# Substitutions in a minibinder against a streptococcal protein

The target was the DNA/RNA non-specific endonuclease/pyrophosphatase/phosphodiesterase domain-containing protein from Streptococcus.

Target sequence: MGNWILNHAQRVLIFNLRTAMSQKRESKLTYDPVGWHNYKFFYGDGKKEAWLMSQGHLIGYQFSGLNDEKKNLVPMTNWLNAGTYYGTDNTNQESMLYYENRLDSWLANHPNYYLDYKVTPIYQKDELIPRQIELQYVGIDEKGKLLEIKVGGSKEKVDQYSVTHVVLDNVSANAEINYLDGTAKNTVENKEEKAKKEAEEKAKKEAEEKEAAEKKEIREAGLQW

Starting binder: MRRYVVVEVTEGDDPEGRRVIETSAFIGKDPAELLRRALESYEEKLAEGRNPFISPDADRVRD

All structures and effects on binding described here came from computational prediction, not from laboratory measurement.

1. Relative to the starting binder, M to L at position 1 with R to Q at position 3 made the predicted interaction neither stronger nor weaker. In the binder's opening loop, L1 only grazed target P111, where M1 had rested. Q3 gave up a salt bridge to target D104 but formed hydrogen bonds with target R18 and L107. Gains may have offset losses, and the starting design remained the incumbent.

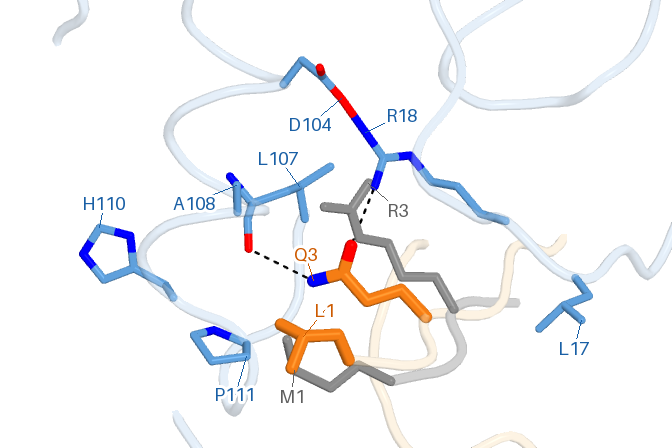
R to Q at position 3 and M to L at position 1, with old side chains gray, new ones orange and target residues, including R18, D104, L107 and P111, blue. Here and below, any dashes link polar atoms that lie close in one sampled model; the description keeps to bonds found in a majority of the models.

2. E to M at position 33 was predicted to be a neutral change, and was not kept. Both side chains lay against target Y114 from the binder's helix, suggesting that this contact did not depend on a negative charge.

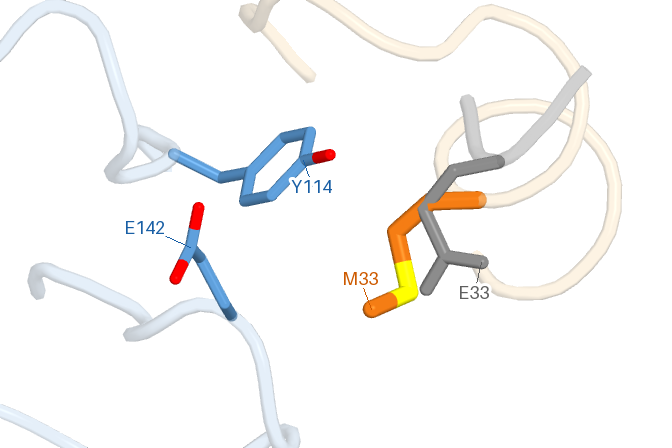
E to M at position 33, with target Y114 and E142.

3. The variant with Y to P at position 4 and D to E at position 63 lost much of the incumbent's predicted strength. Binder Y4 had touched target F15 and N16, while binder D63 had no steady partner. The variant could not be placed reliably, so its contacts are unknown. Proline lacks a backbone NH and fits strands poorly, so it may have disrupted the binder's first strand.

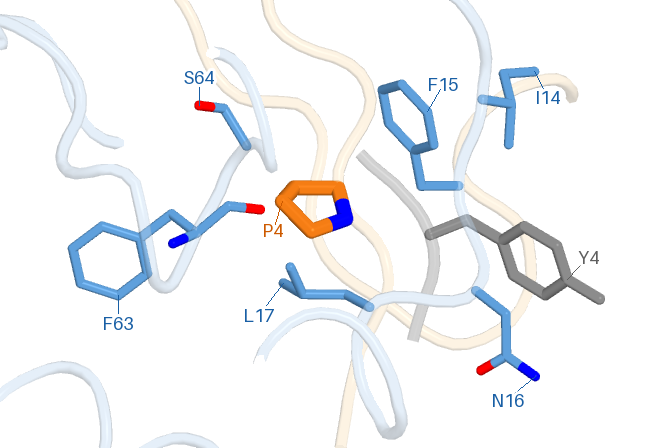
Y to P at position 4, overlaid on the earlier design's pose, with target I14, F15, N16 and L17.

4. With R to Y at position 19, K to E at position 29 and R to A at position 62, predicted affinity fell sharply. Of these binder loop residues, R19 had hydrogen bonded to the target backbone at K125 and E127, K29 had formed a salt bridge with target E142, and R62 had no lasting contact. A glutamate at 29 might repel E142, but no dependable pose emerged and the three effects could not be separated.

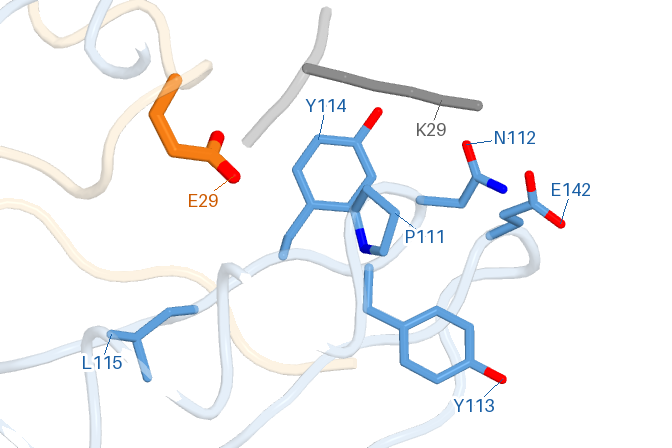
K to E at position 29, overlaid on the earlier design's pose, with target N112, Y114 and E142.

5. Compared with the incumbent, R to Y at position 2 with R to Q at position 62 made the modelled interaction weaker. Binder R2 had touched target N16, whereas Y2 reached target L107 and P111. Position 62 still had no steady partner. As the binder shifted, its M1 left P111 and its K29 lost the bridge to target E142, so the tyrosine's new contacts may have come at the cost of existing ones.

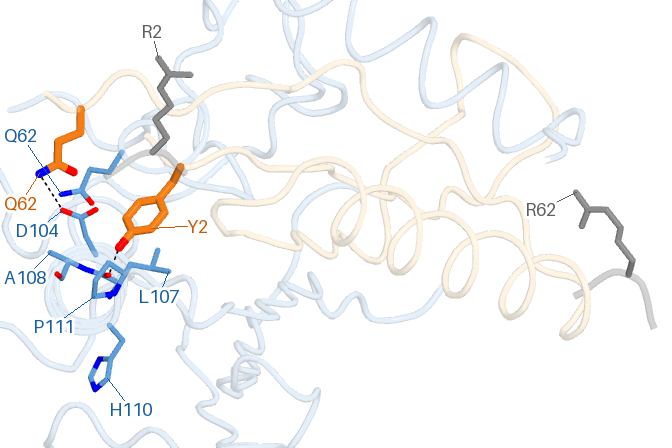
R to Y at position 2 and R to Q at position 62, with the old binder overlaid on the new pose beside target D104, L107 and P111.

6. T to V at position 23 was a predicted improvement and gave a new incumbent. In the binder's second strand, valine kept threonine's contacts with target L58 and I59 and its backbone pairing with target V119, but lost a hydrogen bond to the backbone of target K71. Valine has much the same shape, with a methyl in place of the hydroxyl, which probably suited the oily L58 and I59 better. Binder V7 also gained a backbone hydrogen bond with target I14.

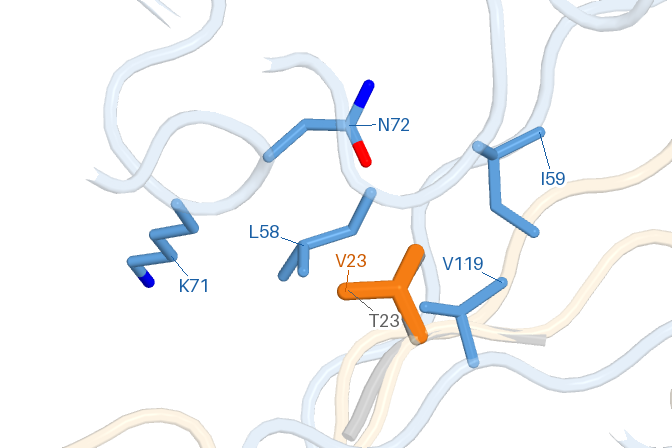
T to V at position 23, with target L58, I59, K71 and V119.

7. The variant with P to F at position 15 roughly matched the incumbent's predicted strength and was set aside. Neither residue in this binder loop held a steady contact with the target, so the aromatic ring apparently had nothing to grip.

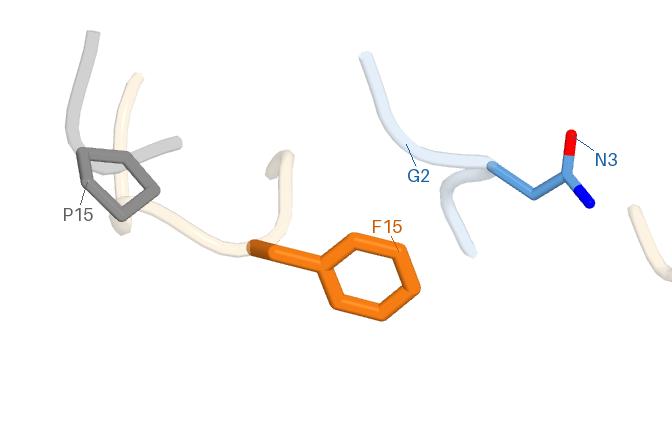
P to F at position 15, with the old binder overlaid on the new pose beside target G2 and N3.

8. For G to A at position 12, R to Y at position 19 and S to E at position 24, computed affinity dropped steeply. Binder A12 lost a faint touch on target H8, and Y19 lost arginine's contacts with target Y123 and E127. On the second strand, E24 still met target K118 but put a negative charge near target D116. Both repulsion and the lost loop contacts plausibly contributed.

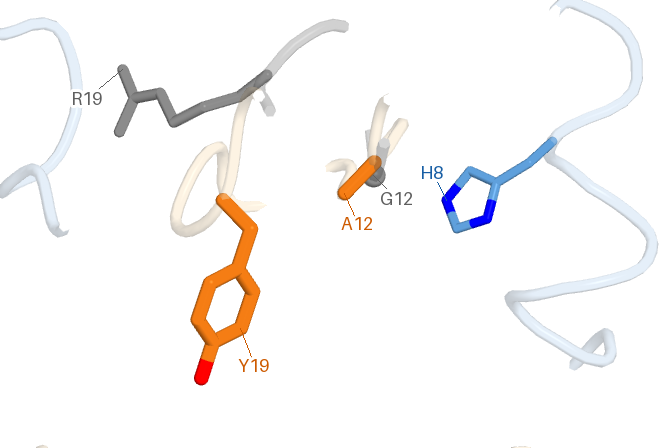
R to Y at position 19 and G to A at position 12, with the old binder overlaid on the new pose beside target H8.

9. Relative to the incumbent, E to L at position 11 with L to Y at position 34 made the predicted interaction far weaker. Binder L11 kept the first strand's backbone bond to target Q10 but could not replace glutamate's salt bridge with target K71. In the helix, Y34 lost the contact leucine had made with target Y114. Either loss could have mattered.

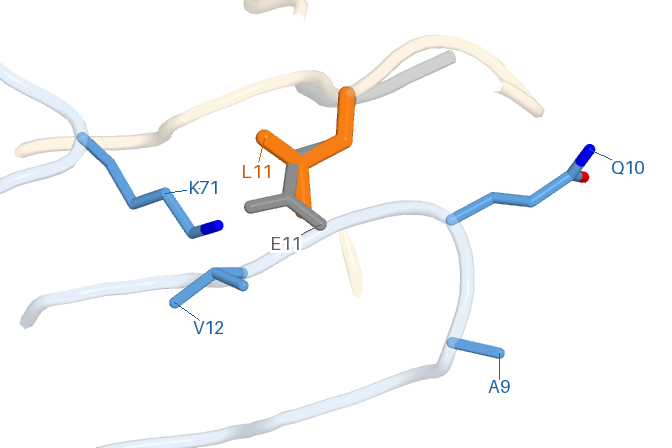
E to L at position 11, with target Q10 and K71.

10. R to E at position 19 with V to A at position 23 was a predicted setback. Binder E19 no longer held target Y123 or E127. A23 kept valine's partners, including target L58 and I59, though its smaller side chain would bury less of them. This was another loss involving binder R19, but again alongside a second possible cause.

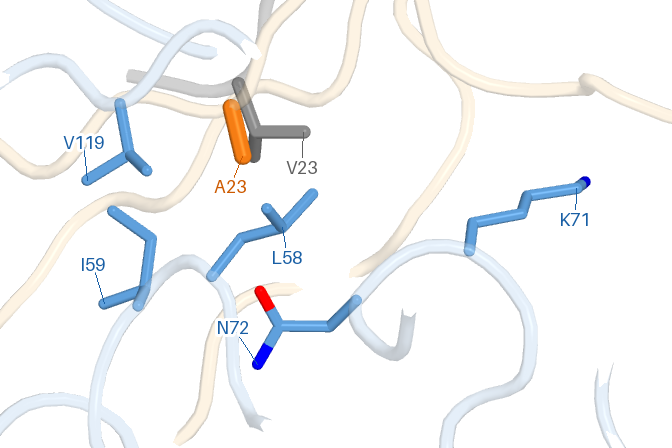
V to A at position 23, with target L58, I59 and V119.

11. The variant with F to L at position 26 and G to A at position 49 kept about the same modelled strength, and the incumbent stayed. On the second strand, binder F26 had touched target Y114, L115, D116 and I140, while L26 met only D116. Loop position 49 had no steady contact either way. The ring's wider reach seemed dispensable.

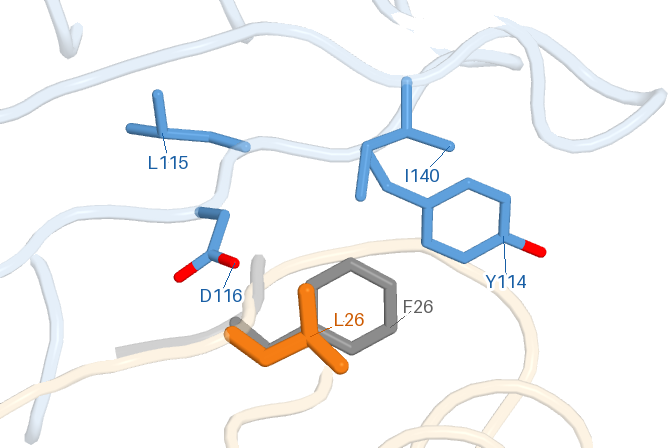
F to L at position 26, with target Y114, L115, D116 and I140.

12. When F to L at position 26 was paired with I to Y at position 27, predicted affinity went far down. Binder L26 again met only target D116, and its tolerance in the previous variant pointed to Y27 as the cause. The tyrosine retained isoleucine's contacts with target F63, L107 and L115 and added target A20 and Y117. A bulky ring with a polar tip may have fitted this hydrophobic pocket poorly, even though it touched more residues.

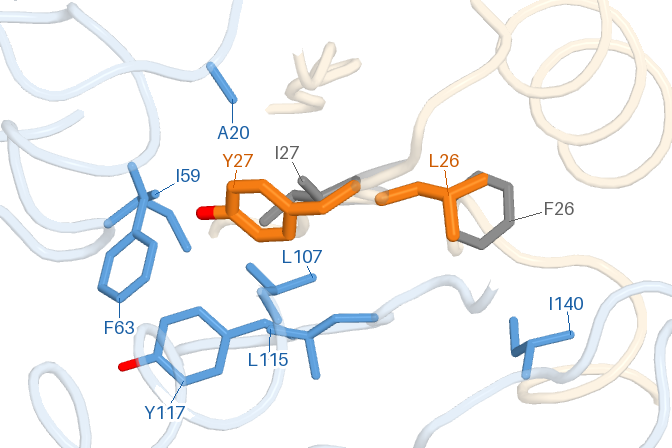
I to Y at position 27 and F to L at position 26, with target A20, F63, L107, L115 and Y117.

13. Against the incumbent, P to A at position 15 left the computed interaction about as strong, and was not adopted. Like proline and phenylalanine, alanine found no steady target partner, consistent with a binder loop position that contributed little.

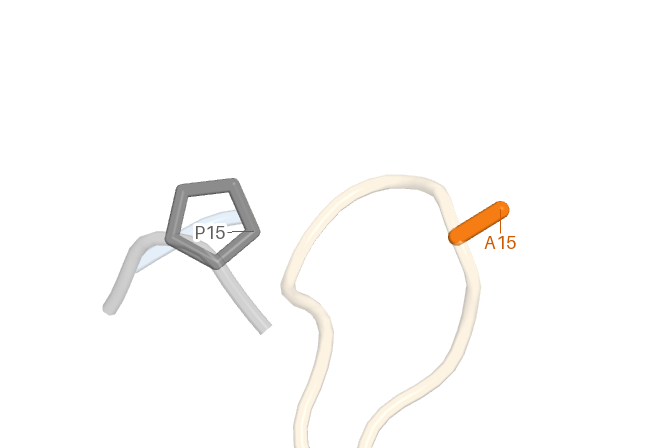
P to A at position 15, with the old binder overlaid on the new pose and no target residue near enough to draw.

14. V to S at position 5, K to P at position 29 and P to V at position 56 together were a predicted improvement, and all were carried forward. In the first strand, binder S5 exchanged a contact with target N16 for a hydrogen bond to the backbone of target F63. P29 gave up lysine's hydrogen bond to target N112 and bridge to target E142, resting against N112 and Y114 and perhaps stiffening its loop. Binder V56 only brushed target L13, while binder R60 gained a hydrogen bond to the backbone of target G65. No single substitution could be credited.

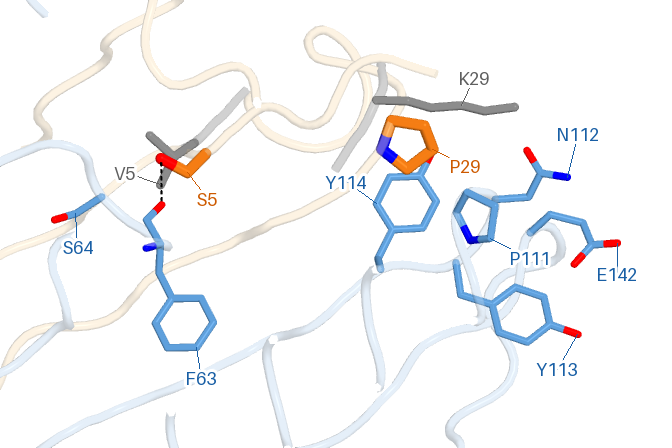
K to P at position 29 and V to S at position 5, with target F63, N112, Y114 and E142.

15. The variant with R to K at position 18 and S to R at position 24 gained predicted strength and replaced the incumbent. Binder loop position 18 lost only a glancing contact with target T30. R24 lay along target K118 and formed a salt bridge with target D116, while binder R37 lost its own bridge to that aspartate. Together with the glutamate in variant 8, this suggested a preference for positive charge at 24, although neither substitution was tested alone.

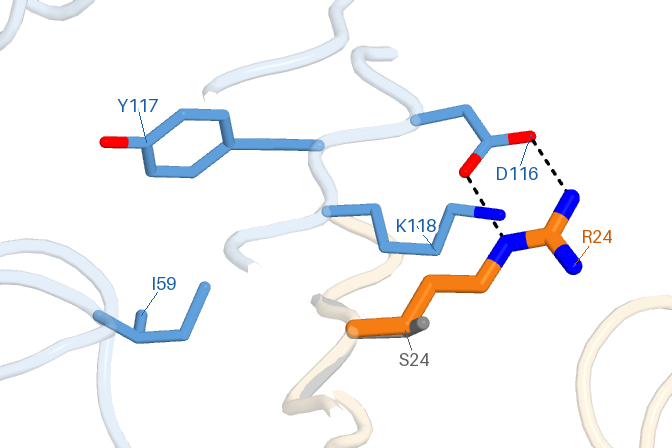
S to R at position 24, with target D116 and K118.

16. F to G at position 26 with R to F at position 37 was a large predicted setback. Binder G26 lost the contact with target D116 and merely skimmed target L115. In the helix, F37 met D116, whereas arginine had leaned on target I140. Glycine may have loosened the second strand, and a nonpolar ring is an unpromising neighbor for aspartate.

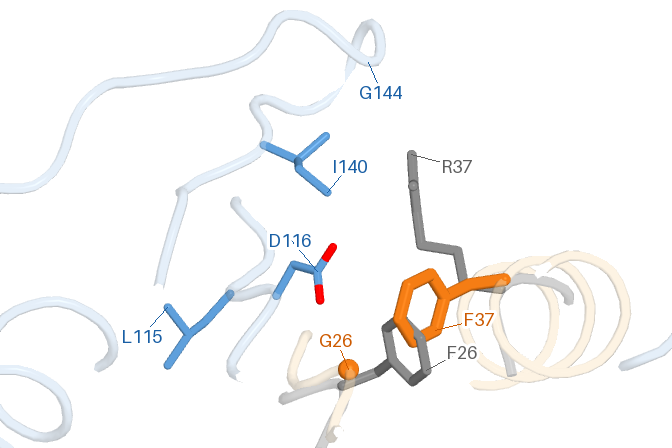
R to F at position 37 and F to G at position 26, with target L115, D116 and I140.

The best design was variant 15, predicted to bind far better than the start. It carried the new residues S5, K18, V23, R24, P29 and V56.

Final binder: MRRYSVVEVTEGDDPEGKRVIEVRAFIGPDPAELLRRALESYEEKLAEGRNPFISVDADRVRD

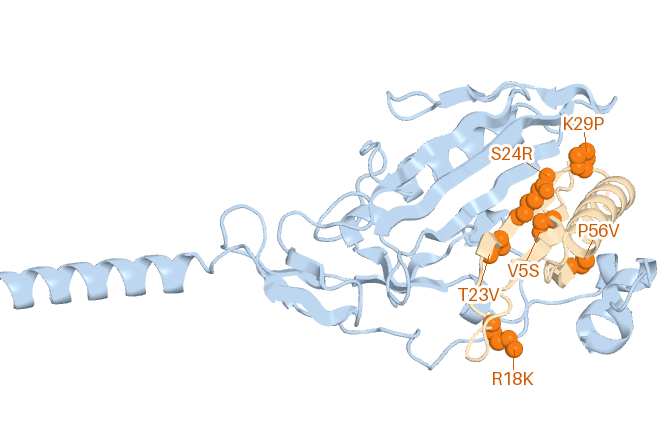
The whole final complex, with the target pale blue, the binder pale orange and side chains that differ from the start shown as orange spheres.

The predictions favored a binder whose second strand paired its backbone, at positions 23, 25 and 27, with target V119, Y117 and L115. Compact hydrophobic side chains suited this stretch: valine at 23 against target L58 and I59, the only gain traced to a single substitution, and isoleucine at 27 among target F63, L107 and L115. Position 26 accepted phenylalanine or leucine, and arginine at 24 appeared to complement target D116.

Around that strand, the evidence came mostly from combined substitutions. The favored designs kept binder E11 beside target K71, binder R19 at target Y123 and E127, and binder L34 on target Y114, while serine at 5 and proline at 29 belonged to an improving set. Positions 15 and 33 tolerated the changes tried. The predictions disfavored variants that put proline at 4 or glycine at 26 into the strands, an acid at 24 or tyrosine at 27, as well as every variant that replaced R19.